# Mutating a minibinder against a Caldiarchaeum methyltransferase domain

The target is a methyltransferase domain-containing protein from Caldiarchaeum subterraneum.

Target sequence: MNVADLLAKTGLVGRVLFVGQAEQASSLAEKLGLREVYVADTNHEALERKAKSDGGVKVLPVYTRVIERFVDLPSSSLDAVVSFYALEKALNKRAFMTEARRVLRAGGKLVIACKLKTFLRKKGLGKKDLKKLLEVDGFTVESKNLSWDEAFIVLVKSGSQQGG

Starting minibinder: SEQSAENEASVRDGRRHAQKEVDKLMAAGDNKALLKLLKDFKKDVEDMAELSDNKELVDMQKALYEEFEVIIMGFVNQ

Computed backbone of the complex, before any changes:
């Protein structure tokens, strides 16, 4: 599974937030053709370095203590949220899903790239846990790309009845 | 197809890693760990079946599980 290629095929546009892996966010954003991206990371020093780097893509830092709450981001302010190997590290995975839903506009997309636990690997997101997270209210699964130990999933936030 | 090629690659990787672990446990004579591996393998395939729309991949994973069940049970029952 080539996650960078899958991400490029999504064609995400507009205001995109990457959660996790600040060091890779700008190269991934380039594959989307974006000139700027928001990046949230609890490693603030890595985030500062990326925001100051003279790369092809401007990084707009979102400083957070946890990835389950983006205090500085208004509701319905983003076109997409990309969880790049972040969901499996979340302290409260359901709260992460709910917060992603809050910051997305109606019709906005949540993209999840994550490692999965297998019978040989204890680290990663459990497949049963992922199944439950995909059932969180306000999201519809647009696509699932799965290997034994990796998932790339695109969800769409339900229409505007959710309020902003 | 491209999807079938990706499925085959995923299962080939899983087979390689599983064989390495099974070989290690067989060399150690650790029947308890072998039986636990088999139980965990079955559960993983079942969980994948409930999550995935990719029936070909799941069928390949089931077949691989059955292969290792034969190997492990043959060893454990010696």
């Amino acid at each position: 599974m080539n996650v960078a290629d899958l991400l490029a095929k999504t064609g995400l546009v507009g205001r995109v937030l990457f959660v996790g892996q600040a060091e890779q966010a700008s190269s991934l954003a380039e594959k989307l053709g974006l000139r700027e991206v928001y990046v949230a990371d609890t490693n603030h020093e890595a985030l500062e370095r990326k925001a100051k780097s003279d790369g092809g893509v401007k990084v707009l830092p979102v400083y957070t203590r946890v990835i389950e709450r983006f205090v500085d981001l208004p509701s319905s302010s983003l076109d997409a949220v990309v969880s790049f190997y972040a969901l499996e590290k979340a302290l409260n995975k359901r709260a992460f899903m709910t917060e992603a839903r809050r910051v997305l506009r109606a019709g906005g997309k949540l993209v999840i790239a994550c490692k999965l636990k297998t019978f040989l690997r204890k680290k990663g997101l459990g497949k049963k846990d992922l199944k439950k997270l995909l059932e969180v209210d306000g999201f519809t699964v647009e696509s699932k790309n799965l290997s034994w130990d990796e998932a790339f999933i695109v969800l769409v936030k339900s229409g505007s009845q959710q309020g902003g | 197809s491209e999807q079938s090629a990706e499925n085959e690659a995923s299962v080939r990787d899983g087979r390689r890693h599983a064989q390495k672990e099974v070989d290690k446990l067989m060399a150690a004579g650790d029947n308890k760990a072998l039986l636990k591996l088999l139980k965990d393998f079955k559960k993983d395939v079942e969980d994948m079946a409930e999550l995935s729309d990719n029936k070909e991949l799941v069928d390949m994973q089931k077949a691989l599980y059955e292969e290792f069940e034969v190997i492990i049970m043959g060893f454990v029952n010696q």

All structures and binding effects here are model predictions, and experiments might show something different.

## Trial 1: F41I

F41I is expected to hurt badly, so the starting sequence remains the working design. Phe41, in the binder's second helix, touches both Phe119 and Trp148 of the target, while isoleucine reaches only Phe119. A short, branched side chain probably cannot span these two aromatic loop residues as a ring does.

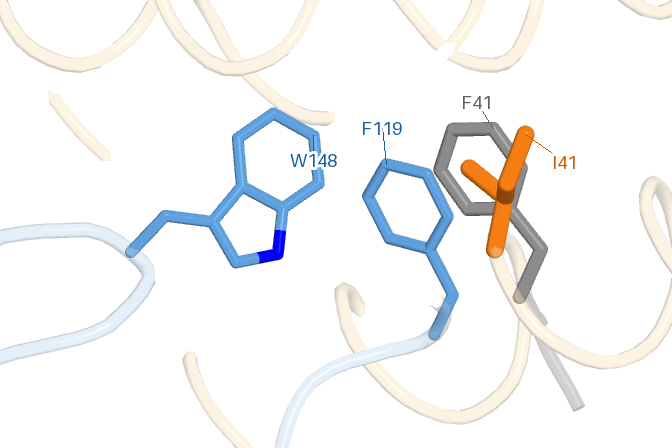
F41I beside target Phe119 and Trp148, with the old side chain in gray, the new one in orange and target residues in blue. Dashes in these pictures mark polar contacts in a single prediction; some don't hold up in repeat predictions, and the text doesn't count them.

## Trial 2: A5L

With A5L, predicted binding is essentially unchanged, and the mutation is dropped. Neither alanine nor leucine makes a lasting contact with the target from this spot in the binder's first helix.

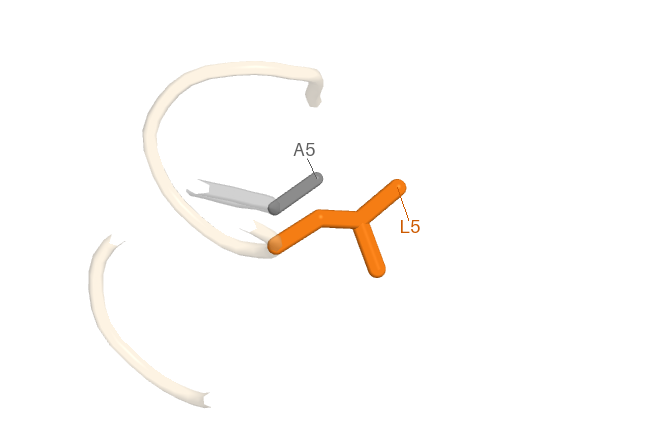
A5L, with no target residue close enough to draw.

## Trial 3: D13S and E69K

Together, D13S and E69K improve predicted binding, and both enter the working design. They lie in the binder's first and third helices, and neither position steadily touches the target before or after, so contacts do not explain the gain. The pair makes the binder less negative, but neither that shift nor either mutation alone can be given the credit.

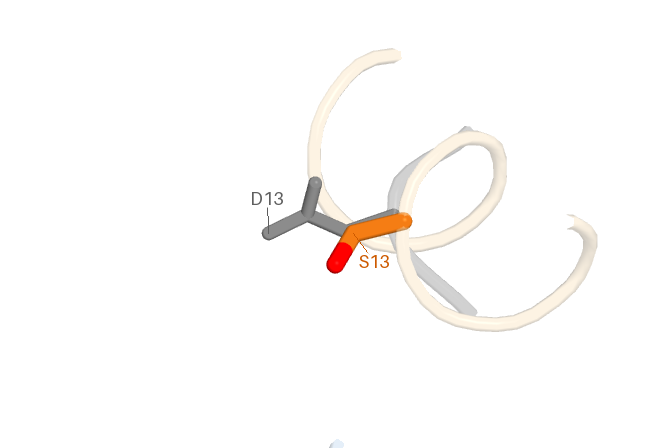
D13S, with no target residue near enough to show.

## Trial 4: A18I and D47W

The calculation strongly disfavors A18I with D47W, and neither is kept. In the binder's first helix, Ile18 adds target Leu120 and Trp148 to alanine's contact with Phe119. In the second, Asp47 lies against target Lys127 and Lys128, whereas tryptophan meets Leu116, Lys127 and Leu130.

Meanwhile, binder Asp44 loses its hydrogen bond to target Trp148. The added bulk may disturb the fit, or the lysines may prefer an acidic neighbor.

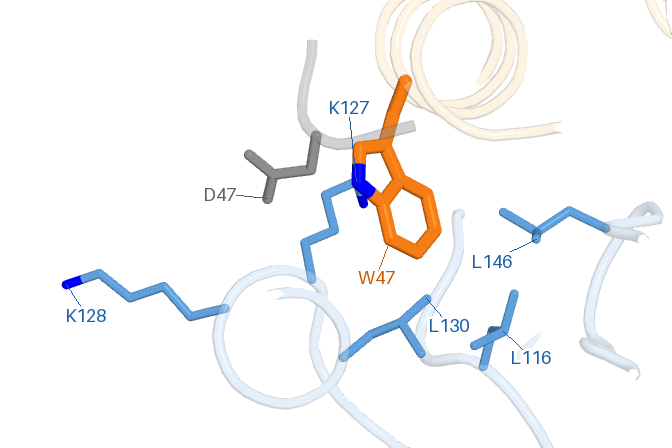
D47W among target Leu116, Lys127, Lys128, Leu130 and Leu146.

## Trial 5: D44A

The D44A variant is expected to be a much weaker binder and is set aside. From the binder's second helix, Asp44 rests against target Thr118 and Phe119, hydrogen-bonds to the Phe119 backbone and to Trp148, and forms a salt bridge with Lys127.

Alanine retains only the packing against Phe119. Because this mutation comes alone, it is good evidence that the carboxylate's polar network anchors the modelled interface.

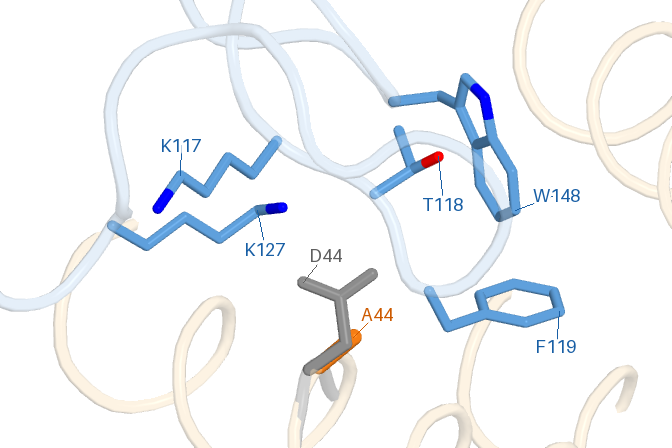
D44A with target Lys117, Thr118, Phe119, Lys127 and Trp148.

## Trial 6: S52L and L64F

Combining S52L and L64F sharply reduces predicted binding, so the working design stays as it is. In a binder loop, Leu52 settles against target Leu146, which serine only grazed. In the third helix, Phe64 loses the contact that leucine made with target Trp148.

Binder Phe41 also parts from Trp148, and Asp44 loses its hydrogen bonds to that residue and the Phe119 backbone. This disruption may outweigh the new packing, though either mutation could cause it.

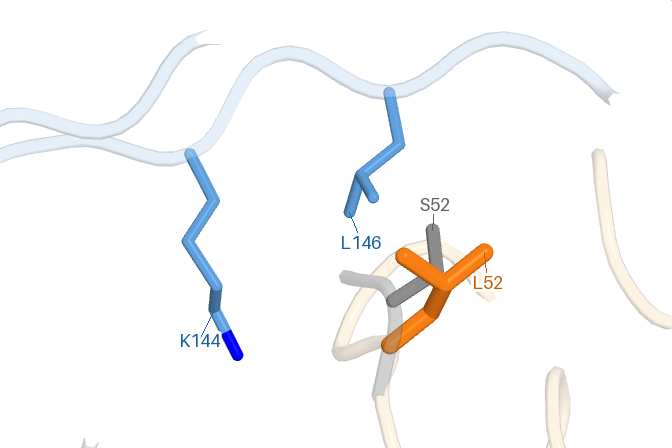
S52L next to target Lys144 and Leu146.

## Trial 7: D47Y

D47Y makes the design less likely to bind, by the model, and is not adopted. Tyrosine still lies against target Lys127 and Lys128, but it lacks aspartate's negative charge. Binder Ser10 also loses its hydrogen bond to the target's Trp148 backbone. As with tryptophan in trial 4, a large neutral ring seems a poorer partner for these lysines than a small acid.

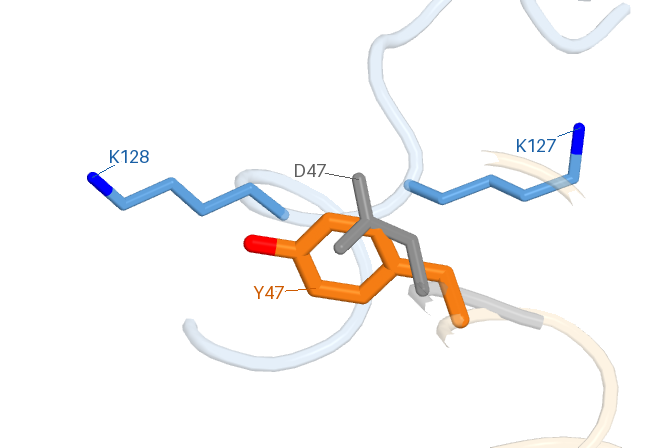
D47Y beside target Lys127 and Lys128.

## Trial 8: E21Q and F41M

E21Q plus F41M is expected to hurt, and both are discarded. In the binder's first helix, Gln21 touches target Leu120 just as glutamate did. Binder Met41 keeps target Phe119 but loses Trp148, and Asp44's hydrogen bonds to those two residues disappear. The resemblance to F41I suggests that the missing ring matters, although E21Q may contribute.

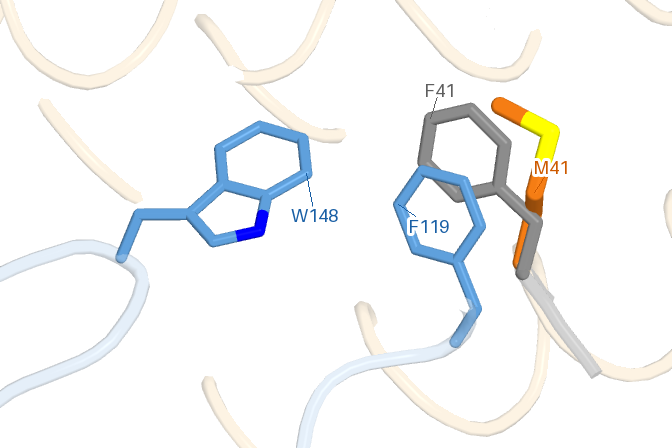
F41M with target Phe119 and Trp148.

## Trial 9: D44Y and Q61F

Predicted binding is greatly reduced by D44Y with Q61F, and neither goes forward. In the binder's third helix, Phe61 preserves glutamine's contact with target Trp148. Binder Tyr44 touches target Thr118, Phe119, Lys127 and Trp148, and hydrogen-bonds to the Trp148 backbone.

However, the salt bridge to Lys127 and the bond to the Phe119 backbone are gone. Read alongside D44A, this suggests that extra bulk cannot replace the carboxylate.

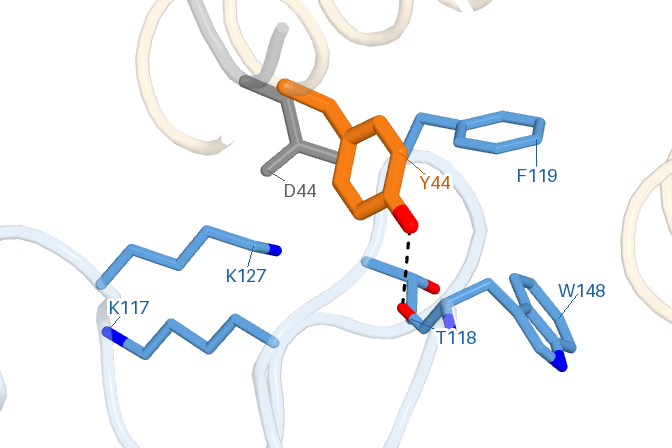
D44Y among target Lys117, Thr118, Phe119, Lys127 and Trp148.

## Trial 10: G14L

G14L is expected to help, and it joins the working design. Gly14, in the binder's first helix, only brushes target Trp148, while leucine nestles against both Phe119 and Trp148. Contacts with Trp148 rearrange: binder Ser13 gains a hydrogen bond and His17 gains packing, while Phe41 and Gln61 lose their packing and Asp44 its hydrogen bond.

Leucine plausibly fills a hydrophobic gap beside the two rings. It may also steady the helix, since it favors that shape far more than glycine does.

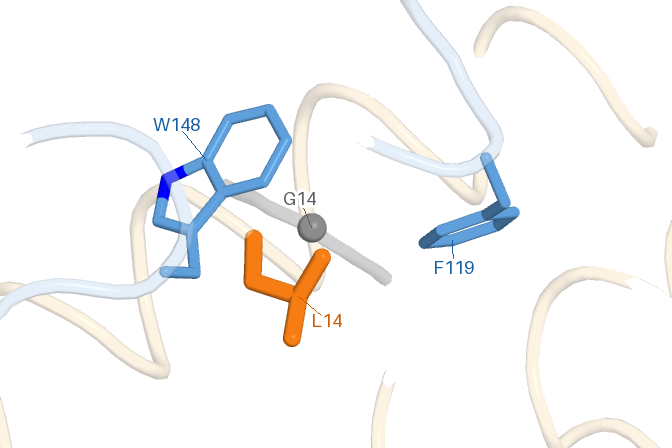
G14L beside target Phe119 and Trp148.

## Trial 11: M48A and L57M

M48A with L57M leaves predicted binding about the same, and the pair is not kept. Shortening Met48 in the binder's second helix gives up target Leu146 and Trp148, leaving only Lys127. In the third helix, Met57 lies against target Ser147 and Trp148, where leucine only skimmed Leu146 and Ser147. Binder Gln3 and Ser52 also gain hydrogen bonds, so gains may offset losses.

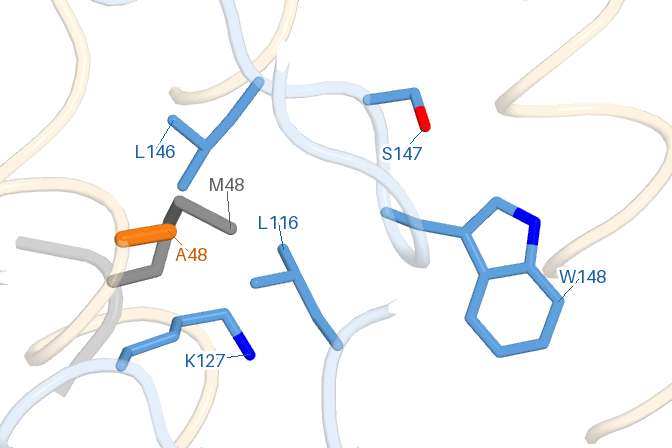
M48A with target Leu116, Lys127, Leu146, Ser147 and Trp148.

## Trial 12: E50Q

The calculation has no clear preference about E50Q, so glutamate stays. Glutamine, in the binder's second helix, makes fuller contact with target Lys131 but gives up a complementary charge. The two effects may cancel, or both may be small.

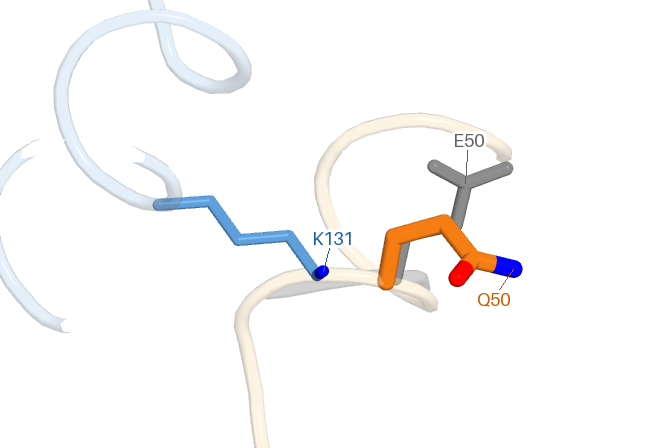
E50Q next to target Lys131.

## Trial 13: E2D and L14F

With E2D and L14F, the design is expected to be a weaker binder, and both are dropped. Near the start of the binder's first helix, the shorter Asp2 loses glutamate's salt bridge to target Lys9. Binder Phe14 extends beyond target Phe119 and Trp148 to Thr118, Leu120 and Asp149.

Binder Ser10 and Ser13 lose their hydrogen bonds to Trp148, though Asp44 regains its own. The ring may be too large here, but the lost salt bridge could also explain the result.

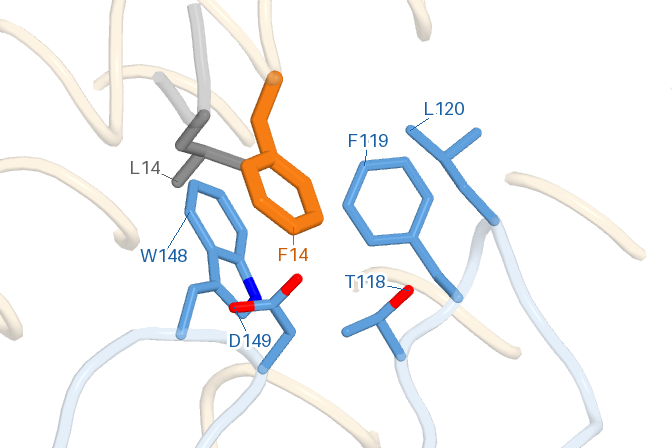
L14F among target Thr118, Phe119, Leu120, Trp148 and Asp149.

## Trial 14: L14A and A18M

L14A with A18M is far less likely to bind, by the model, and the working design is retained. Binder Ala14 touches target Trp148 but no longer Phe119, while Met18 contacts only Phe119, as alanine did. Binder Ser13 and His17 let go of Trp148 as Phe41 and Asp44 return to it. Losing leucine's reach across both rings is a likely cost, and crowding by methionine may add to it.

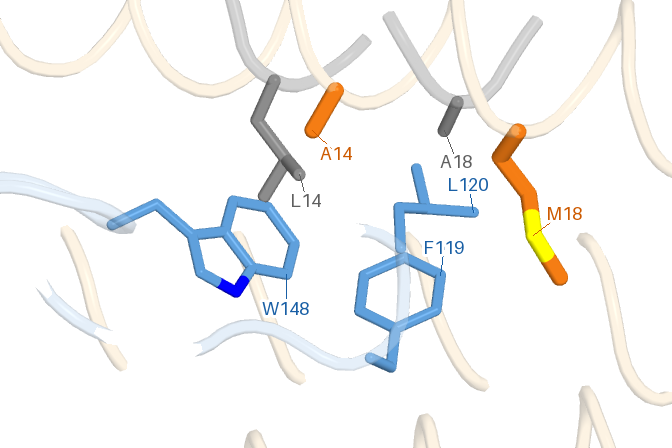
L14A and A18M with target Phe119, Leu120 and Trp148.

## Trial 15: F41Y

Predicted binding is about unchanged by F41Y, which is not carried forward. Tyrosine rests on target Phe119 as phenylalanine does, and its hydroxyl gains no hydrogen bond to the target.

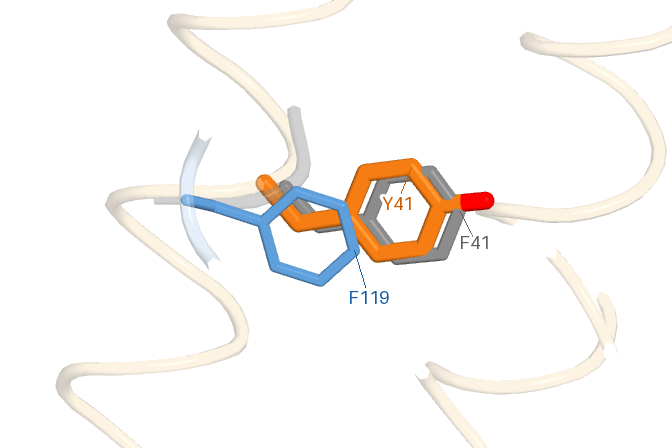
F41Y beside target Phe119.

## Trial 16: A18R and F41H

A18R with F41H is expected to make little difference, and neither is adopted. Both binder positions keep their contact with target Phe119, so a long side chain at position 18 is not always costly. Histidine may serve at position 41 because it is also a flat ring, or the position may be less demanding now that binder Leu14 spans Phe119 and Trp148.

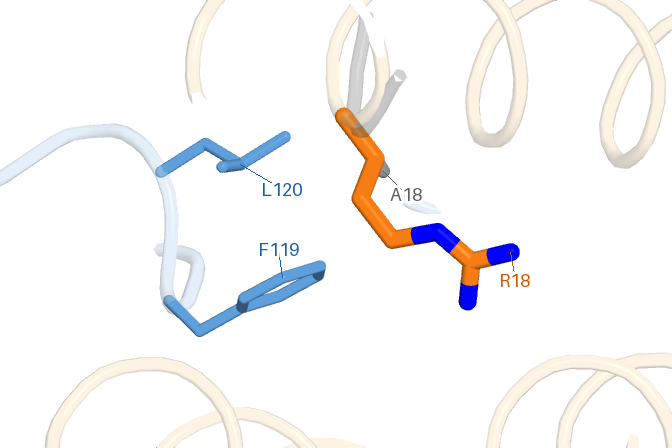
A18R near target Phe119 and Leu120.

## The final design: D13S, G14L and E69K

The best design overall comes from trial 10 and carries D13S, G14L and E69K. It is expected to be a much stronger binder than the starting sequence, and its interface is predicted with confidence.

Final sequence: SEQSAENEASVRSLRRHAQKEVDKLMAAGDNKALLKLLKDFKKDVEDMAELSDNKELVDMQKALYEEFKVIIMGFVNQ

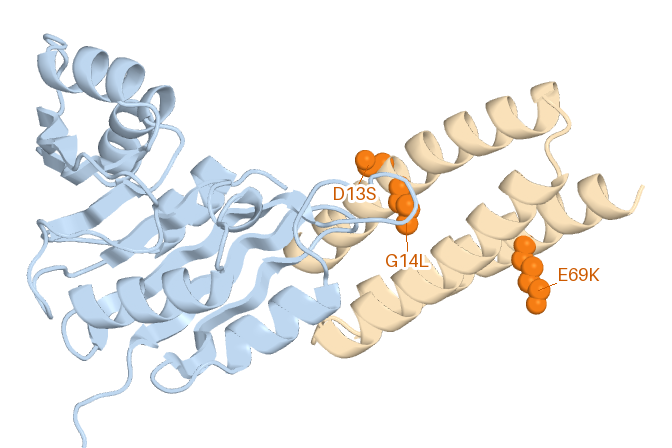
The whole final complex, with the target in pale blue, the binder in pale orange and side chains that differ from the start as orange spheres.

## What this target wants from a binder

The predictions favor snug packing around target Phe119 and Trp148. Leucine at binder position 14 reaches both and is the only single mutation to improve predicted binding. At position 41, they lean toward an aromatic ring, although tyrosine and histidine appear only with Leu14 present, and isoleucine and methionine only without it.

Beside that hydrophobic patch, the calculation favors small acids: binder Asp44 for target Lys127 and the Phe119 backbone, and Asp47 for Lys127 and Lys128. The final model also has binder Ser10 and Ser13 hydrogen-bonding to target Trp148, Leu51 against target Leu130 and Leu146, and Glu2 and Asp53 paired with target Lys9 and Lys144, though no trial isolates their roles.

The predictions argue against replacing binder Asp44 or Asp47 with neutral side chains and, less directly, against shrinking or enlarging Leu14. Above all, they disfavor designs that add packing while giving up the charge pairs already in place.